Computed substitution trials on a nanobody against a bacterial carrier domain

The target is a carrier domain-containing protein from Candidatus Gottesmanbacteria, and the binder is a nanobody of 125 residues. Both the structures and the binding changes described here are a model's predictions; none was observed in an experiment. Residues are numbered sequentially along each chain shown, not by an antibody scheme.

Target sequence: MNNLGSIKNIISEQFGVSDNIIEPDAKLASDLNLTQLEIIDILTILSRKLKFALPDNIDIESIKSVSDIQNLIEENSEDL

Starting binder sequence: QVQLVESGGGSVQAGGSLRLSCAASGQTSDIRVMGWFRQAPGKEREGVAALHTDFDFRYYADSVKGRFTVSLDNAKNTVYLQMNSLKPEDTALYYCAALVVFESGNGKKQGKEYWGQGTQVTVSA

Backbone model:
Amino acid sequence: MNNLGSIKNIISEQFGVSDNIIEPDAKLASDLNLTQLEIIDILTILSRKLKFALPDNIDIESIKSVSDIQNLIEENSEDL
Amino acid sequence: QVQLVESGGGSVQAGGSLRLSCAASGQTSDIRVMGWFRQAPGKEREGVAALHTDFDFRYYADSVKGRFTVSLDNAKNTVYLQMNSLKPEDTALYYCAALVVFESGNGKKQGKEYWGQGTQVTVSA
Repeated sequence: MNNLGSIKNIISEQFGVSDNIIEPDAKLASDLNLTQLEIIDILTILSRKLKFALPDNIDIESIKSVSDIQNLIEENSEDL
Repeated sequence: QVQLVESGGGSVQAGGSLRLSCAASGQTSDIRVMGWFRQAPGKEREGVAALHTDFDFRYYADSVKGRFTVSLDNAKNTVYLQMNSLKPEDTALYYCAALVVFESGNGKKQGKEYWGQGTQVTVSA
């Protein structure tokens, strides 16, 4: 499943980050200037929009890049 | 604008428990996430636990999983941190924080973070 477009839309719409810097290797804090609370909001919105389950045991500090969000979605999605 | 008031800090022996409270007031309907952070002497501030107000989802740092529980009383706009099985490593100044998301004048949304003044937790061996 290609989820980069959804990740880009949520990050840019919710927090005004330019689409062109939202790339898989971008660091959420240092490159995109997102805080931990903003990352939590993004993950929660993505879970609802893409209909995947956020794991109860998620370690938010381990989610540091856009690719980490992609992997979280892939690991917890029911693909059709 | 949102104001956050923490309470419940104190001193306890290792193995003990404490419950922190953070009452939010002001324009609390726009709060999306509430969370707890801590900063020990000589260390960077770190996230401890958080929850999303609309979707009842909770996040925890690995170091506190199974020992700490974050919860929300929506009627009082108060978030709690129940801290069990406390260790000396949990000694820190604990901060409550809230994320508000609002629409800016250009039609895009913006986040703003509000912070409490902190409450000290001291765990003796």

In the modelled complex, the starting design sits on helical and loop segments of the target. From CDR1, binder Arg32 forms a salt bridge with target Asp41 and a hydrogen bond to target Gln14, while Val33 rests against target Leu37, Ile40 and Asp41. From CDR2, His52 hydrogen-bonds to Asp41, Phe55 lies against Thr44 and Arg48, Phe57 meets Leu54, and Tyr59 reaches Ile40, Ile58 and Ile60 with a hydrogen bond to Thr44. From CDR3, Leu99 contacts Phe15, Leu37, Glu38 and Asp41, Lys109 touches Gln14, and Glu113 hydrogen-bonds to Thr35. Framework residue Lys65 adds a hydrogen bond to the target backbone at Asn57 and Ile58. This design is the first current lead.

The first trial is F55Y, in CDR2. Binder Phe55 lies against target Thr44 and Arg48. With F55Y introduced, the predicted affinity of the binder for the target holds about steady, and the starting design stays the current lead. Tyr55 keeps both contacts. The added hydroxyl probably matters little because the aromatic ring still covers the same two residues.

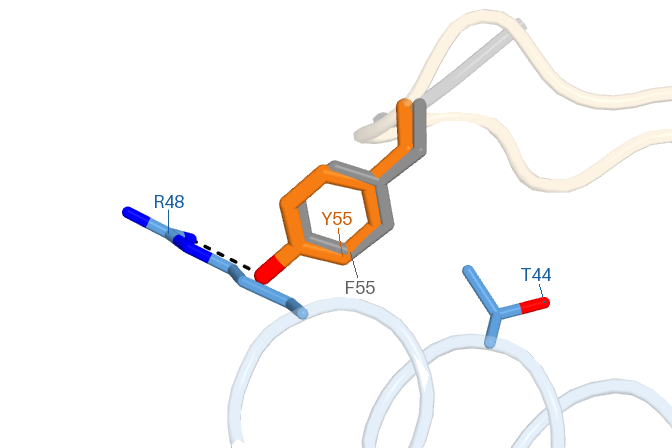
Close-up of F55Y, with the old side chain gray, the new one orange, and target residues Thr44 and Arg48 blue. In every panel, a dashed line is a polar contact in that particular model; the text follows the consensus of the predictions, so the two can differ.

The next trial is V33I, in CDR1, where binder Val33 touches target Leu37, Ile40 and Asp41. With V33I in place, the target is predicted to be engaged worse than by the current lead, which is unchanged. Ile33 keeps all three contacts, and the Lys109 backbone gains a hydrogen bond with the backbone of target Glu13. The contacts therefore do not explain the loss; the extra bulk may fit less comfortably.

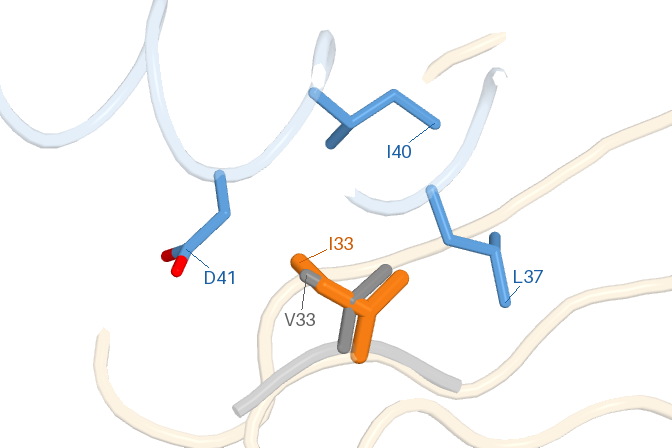
Close-up of V33I, with target residues Leu37, Ile40 and Asp41 drawn.

The trial that follows combines H52R/S104D/K109P/E113Y. Binder His52 hydrogen-bonds to target Asp41 and also touches Thr44; Ser104 has no steady target contact; Lys109 lies against Gln14; and Glu113 hydrogen-bonds to Thr35 and contacts Leu37. Introduced into the current lead, the set is predicted to produce a large loss in binding to the target, and it is not carried forward. The model gives no reliable placement for this variant, so its contacts cannot be read. Replacing acidic Glu113 with a bulky aromatic may contribute, but the four effects cannot be separated.

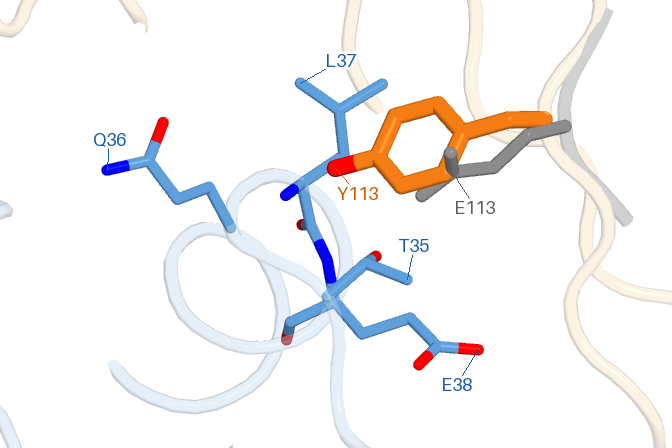
Close-up of E113Y, with the variant laid onto the earlier design's pose and target residues Thr35, Gln36, Leu37 and Glu38 drawn.

Next comes A97T, in CDR3, where binder Ala97 makes only marginal contact with target Leu37. Introducing A97T is predicted to leave binding to the target about the same, and the current lead stands. Thr97 is equally peripheral. Elsewhere, Tyr59 loses its hydrogen bond to Thr44 and Asp62 its contact with Asp59, while binder Glu46 no longer sits close to like-charged Glu61. These shifts may roughly offset one another.

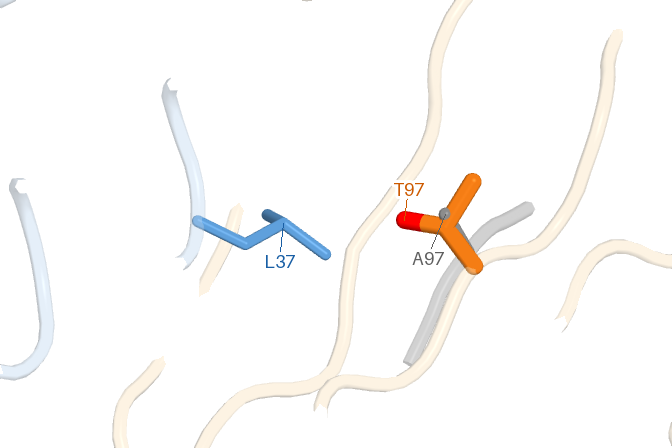
Close-up of A97T, with target residue Leu37 drawn.

Another combined trial is R32K/Y59Q/K109W/E113I. Binder Arg32 pairs with target Asp41 and hydrogen-bonds to Gln14; Tyr59 contacts Ile40, Ile58 and Ile60 and hydrogen-bonds to Thr44; Lys109 touches Gln14; Glu113 hydrogen-bonds to Thr35. The computed annotation for the binder is that this set makes it bind the target far worse, so the current lead is retained. Again no dependable pose results. Gln59 would put a polar amide among isoleucines, a plausible handicap, though the trial cannot assign blame to any one substitution.

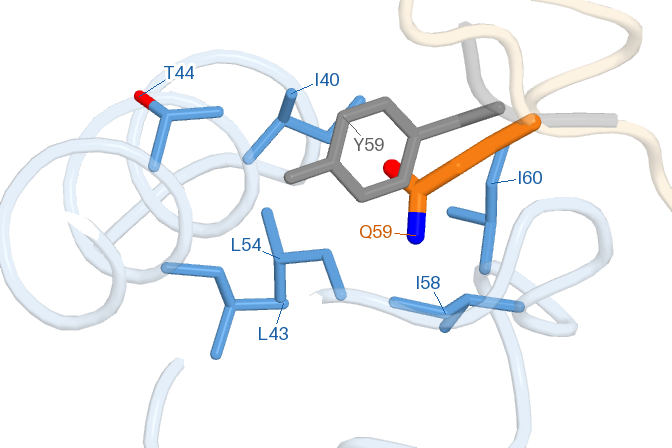
Close-up of Y59Q, with target residues Ile40, Leu43, Thr44, Leu54, Ile58 and Ile60 drawn.

Position 55 returns with F55G, which removes the side chain that lies against target Thr44 and Arg48. With F55G introduced, the predicted affinity of the binder for the target holds about steady, and the current lead does not change. Gly55 just grazes Arg48, and Tyr59 loses its hydrogen bond to Thr44. In exchange, neighboring binder Asp54 forms a salt bridge with Arg48 and a hydrogen bond to it from the Asp54 backbone. This new charge pairing may compensate for the lost aromatic contact.

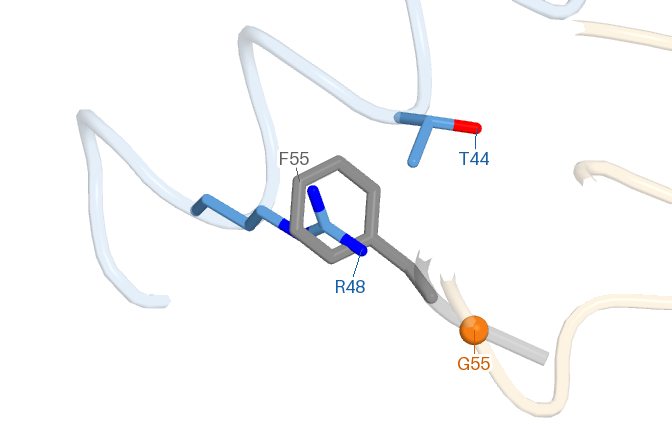
Close-up of F55G, with target residues Thr44 and Arg48 drawn.

The next trial is R32N, in CDR1. Binder Arg32 holds target Asp41 through a salt bridge and Gln14 through a hydrogen bond. With R32N in place, the target is predicted to be engaged better than by the current lead, and R32N is carried forward. Asn32 gives up the salt bridge and the Gln14 bond but hydrogen-bonds to Asp41. In CDR3, Val101 now contacts Gln14, Lys108 hydrogen-bonds to Ser12, and the Lys109 backbone bonds with that of Glu13. A smaller, neutral side chain may suit this spot while leaving CDR3 better placed.

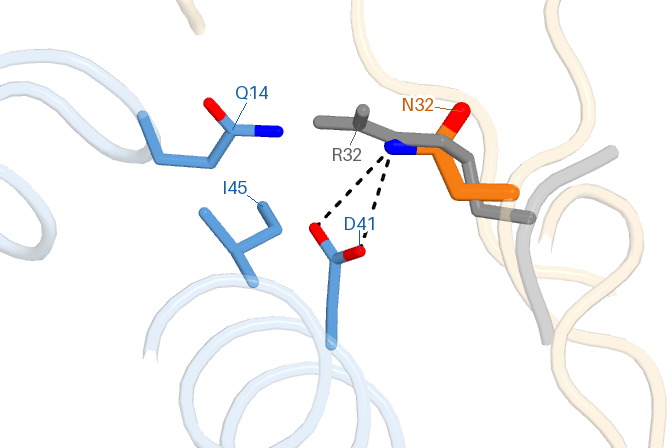
Close-up of R32N, with target residues Gln14, Asp41 and Ile45 drawn.

F57L follows, in CDR2. In the current lead, binder Phe57 contacts target Ile40, Leu54 and Ile58. Introduced into the current lead, F57L is predicted to produce almost no net change in binding to the target, and it is not adopted. Leu57 touches Thr44 instead, while Asp62 regains contact with Asp59 and Lys65 with Asn57. Leucine remains hydrophobic, and the framework contacts may make up for the lost ring.

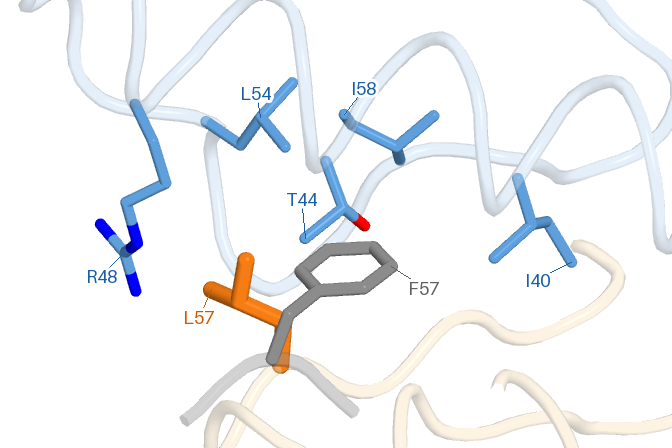
Close-up of F57L, with target residues Ile40, Thr44, Arg48, Leu54 and Ile58 drawn.

The next set is N32R/H52R/S104D/E113T. Binder Asn32 and His52 both hydrogen-bond to target Asp41, Ser104 has no steady contact, and Glu113 hydrogen-bonds to Thr35. Introducing this set is predicted to lower binding to the target, so the current lead remains. Arg32 and Arg52 both form salt bridges with Asp41, and Arg52 also hydrogen-bonds to Thr44. However, Thr113 loses the hydrogen bond to Thr35, and the CDR3 contacts from Val101 to Gln14 and from Lys108 to Ser12 disappear. Added charge pairing seems not to repay those losses, although the individual contributions are unresolved.

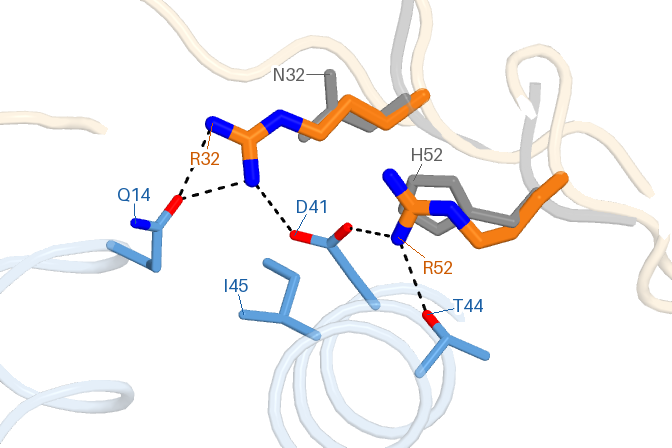
Close-up of H52R/N32R, with target residues Gln14, Asp41, Thr44 and Ile45 drawn.

G107Q tests a CDR3 glycine that lies only at the edge of target Glu13. The computed annotation for the binder is that G107Q makes it bind the target worse, and the current lead is kept. Gln107 finds no steady partner, and the contacts of Val101 with Gln14 and Lys108 with Ser12 are lost. The larger side chain may disturb the loop that presents those neighbors.

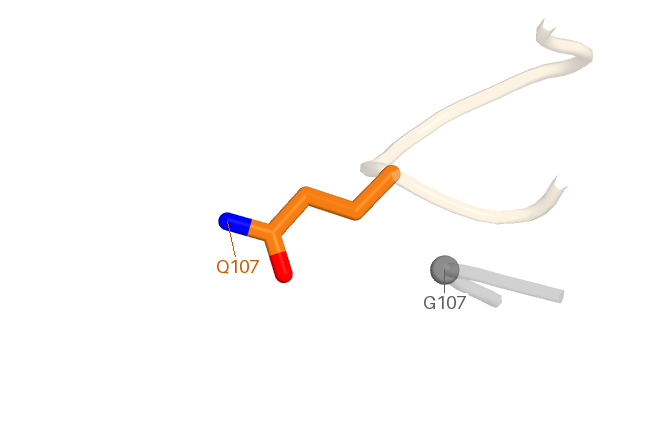
Close-up of G107Q, with no target residue close enough to be drawn.

R58T concerns a CDR2 residue, binder Arg58, that has no steady contact with the target. With R58T introduced, the predicted affinity of the binder for the target holds about steady, and the current lead stays in place. Thr58 also makes no steady contact. Position 58 probably lies too far from the target for this loss of charge to matter.

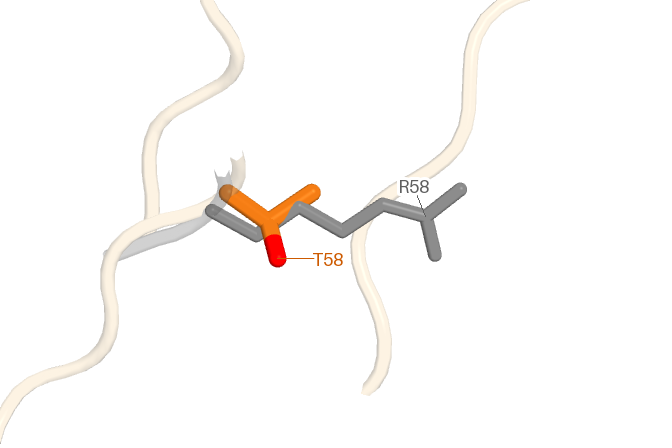
Close-up of R58T, with no target residue close enough to be drawn.

K108V, in CDR3, replaces the binder lysine that hydrogen-bonds to target Ser12. With K108V in place, the target is predicted to be engaged worse than by the current lead, which is retained. Val108 has no steady contact, and Val101 also loses Gln14. The likely reason is polarity: valine's side chain cannot form the hydrogen bond that lysine supplies.

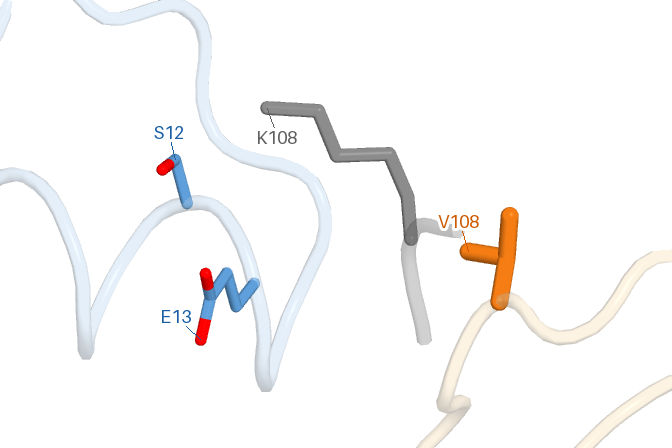
Close-up of K108V, with target residues Ser12 and Glu13 drawn.

The next set is H52S/F57Y/A97S/E113D. Binder His52 hydrogen-bonds to target Asp41, Phe57 touches Ile40, Leu54 and Ile58, Ala97 skims Leu37, and Glu113 hydrogen-bonds to Thr35. Introduced into the current lead, the set is predicted to produce a gain in binding to the target, and all four substitutions are carried forward. Ser52 has only slight contact with Thr44, and Ser97 is as marginal as alanine was. Tyr57 contacts Thr44, Arg48 and Leu54. Asp113 keeps the Thr35 hydrogen bond, despite lying near like-charged Glu38. The Gly47 backbone also gains a hydrogen bond to Glu61. Retaining an acid at 113 may help, but the gain belongs to the set as a whole.

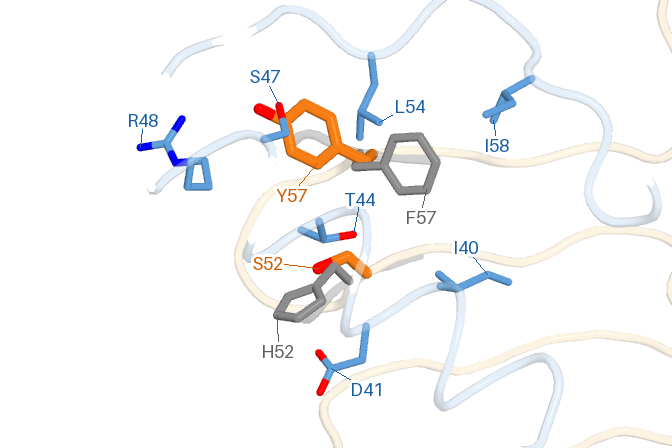
Close-up of F57Y/H52S, with target residues Ile40, Asp41, Thr44, Ser47, Arg48, Leu54 and Ile58 drawn.

Y59M is tested alone in CDR2. In the current lead, binder Tyr59 contacts target Ile40, Leu54 and Ile58 and hydrogen-bonds to Thr44. Introducing Y59M is predicted to raise binding to the target, and the substitution is carried forward. Met59 loses the hydrogen bond but lies against Ile40, Ile58 and Ile60, while the Tyr57 side chain gains a hydrogen bond to the Pro55 backbone. An uncharged, hydrophobic methionine plausibly suits this isoleucine-rich patch.

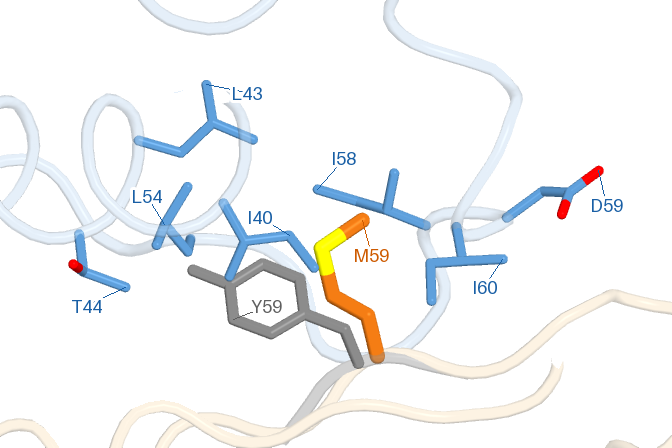
Close-up of Y59M, with target residues Ile40, Leu43, Thr44, Leu54, Ile58, Asp59 and Ile60 drawn.

The following set is F55Y/Y57I/M59Y/K108N. Binder Phe55 contacts target Thr44 and Arg48, Tyr57 touches Thr44 and Leu54 and bonds to the Pro55 backbone, Met59 covers three isoleucines, and Lys108 hydrogen-bonds to Ser12. The computed annotation for the binder is that the set makes it bind the target worse, so the current lead is unchanged. Tyr55 keeps its contacts and Tyr59 regains the Thr44 hydrogen bond, but Ile57 retains only Leu54 and Asn108 has no steady contact. Losing two polar links, at 57 and 108, may explain part of the decline.

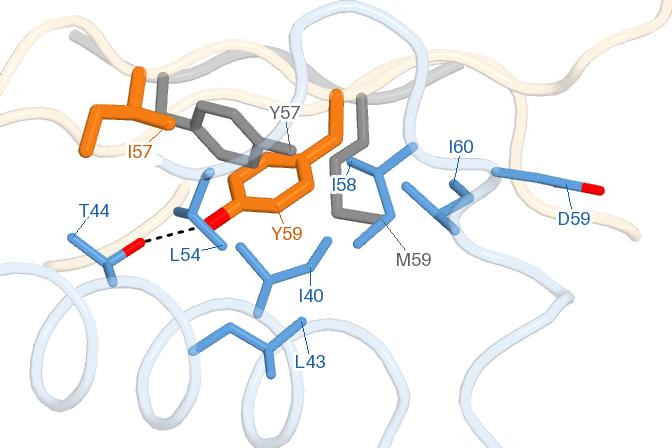
Close-up of M59Y/Y57I, with target residues Ile40, Leu43, Thr44, Leu54, Ile58, Asp59 and Ile60 drawn.

V33F revisits CDR1, where binder Val33 sits against target Leu37, Ile40 and Asp41. With V33F introduced, the predicted affinity of the binder for the target falls sharply, and the current lead holds. The variant has no trustworthy modelled pose. Phenylalanine is much larger than valine, so it may be too bulky for this site.

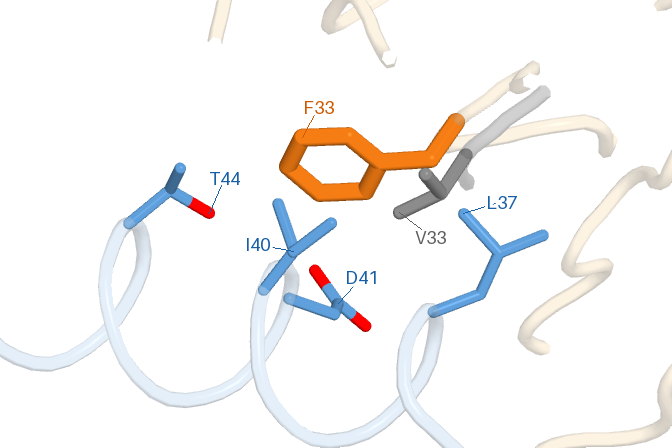
Close-up of V33F, with target residues Leu37, Ile40, Asp41 and Thr44 drawn.

The next set is S52I/D54E/Y57M/K109F. Binder Ser52 has slight contact with target Thr44, Asp54 has none that is steady, Tyr57 touches Thr44 and Leu54 and bonds to the Pro55 backbone, and Lys109 contacts Gln14 and forms backbone hydrogen bonds with Glu13 and Gly16. With the set in place, the target is predicted to be engaged far worse than by the current lead, which is retained. The binder shifts on the target: Ile52 meets Leu54, Met57 spreads over Ala53 to Asp56, and Phe109 moves to Arg48 and Lys49. Asn32 loses Asp41 altogether. Exchanging polar side chains for hydrophobic ones may favor this altered placement, but no single substitution can be held responsible.

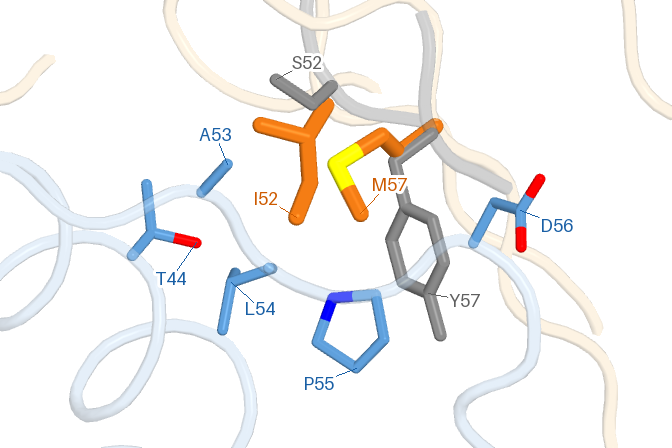
Close-up of Y57M/S52I, with the old binder laid onto the new pose and target residues Thr44, Ala53, Leu54, Pro55 and Asp56 drawn.

L99F changes the CDR3 leucine that contacts target Phe15, Leu37, Glu38 and Asp41. Introduced into the current lead, L99F is predicted to produce a large loss in binding to the target, and it is not carried forward. Phe99 reaches the same four residues, but Val101 loses Phe15 and Lys109 loses Gln14. The bulkier aromatic ring may displace its CDR3 neighbors.

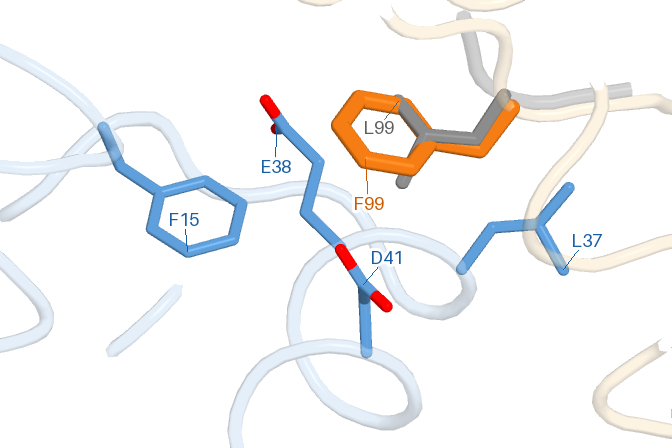
Close-up of L99F, with target residues Phe15, Leu37, Glu38 and Asp41 drawn.

The last trial is V33I/G35S/Y57V/L99D. Binder Val33 and Leu99 both contact target Leu37 and Asp41, Gly35 lies at the edge of Leu37, and Tyr57 touches Thr44 and Leu54 and bonds to the Pro55 backbone. Introducing the set is predicted to lower binding to the target greatly, and the current lead stands. No reliable pose is available. Asp99 would bring negative charge near Glu38 and Asp41, a likely source of repulsion, though the other substitutions may also contribute.

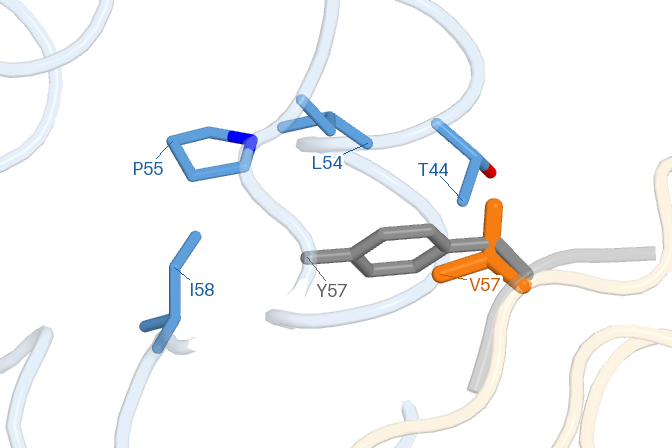
Close-up of Y57V, with the variant laid onto the earlier design's pose and target residues Thr44, Leu54, Pro55 and Ile58 drawn.

The overall best is therefore the design that emerged from the Y59M trial. It differs from the start by R32N/H52S/F57Y/Y59M/A97S/E113D and is predicted to bind far better than the starting design.

Final binder sequence: QVQLVESGGGSVQAGGSLRLSCAASGQTSDINVMGWFRQAPGKEREGVAALSTDFDYRMYADSVKGRFTVSLDNAKNTVYLQMNSLKPEDTALYYCSALVVFESGNGKKQGKDYWGQGTQVTVSA

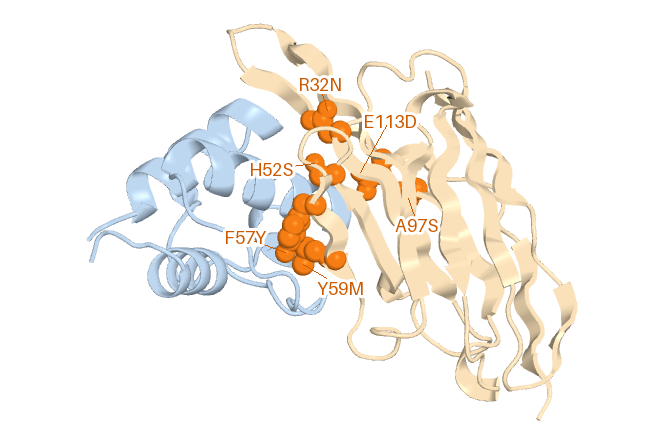
The whole final complex, with the target pale blue, the binder pale orange, and the side chains that differ from the start shown as orange spheres.

Taken together, the predictions favor a binder that places compact hydrophobic side chains against the target's helical surface. Valine at 33 is preferred to isoleucine or phenylalanine, and leucine at 99 to phenylalanine; bulk at either position is best avoided, even where the contacts look unchanged. At 59, methionine is favored over tyrosine against Ile40, Ile58 and Ile60.

Polar contacts matter at selected points. Asparagine at 32 is favored over arginine for meeting Asp41, so a salt bridge is not automatically an advantage. Lysine at 108 is favored for its hydrogen bond to Ser12, and glycine at 107 appears to support that part of CDR3. An acid at 113 keeps the link to Thr35, and tyrosine at 57 can reach both Leu54 and the Pro55 backbone; both inferences are tentative, because aspartate and tyrosine arrived in a combined set. Replacements of Lys109 appear only in sets with large predicted losses, so keeping it is prudent rather than proven.

Other positions offer more freedom. Position 55 tolerates phenylalanine, tyrosine or glycine in the starting context, and position 58 tolerates threonine. What the predictions advise against is added bulk at 33, 99 and 107, loss of the lysine at 108, and negative charge near Glu38 and Asp41, the last inferred only from a combined trial.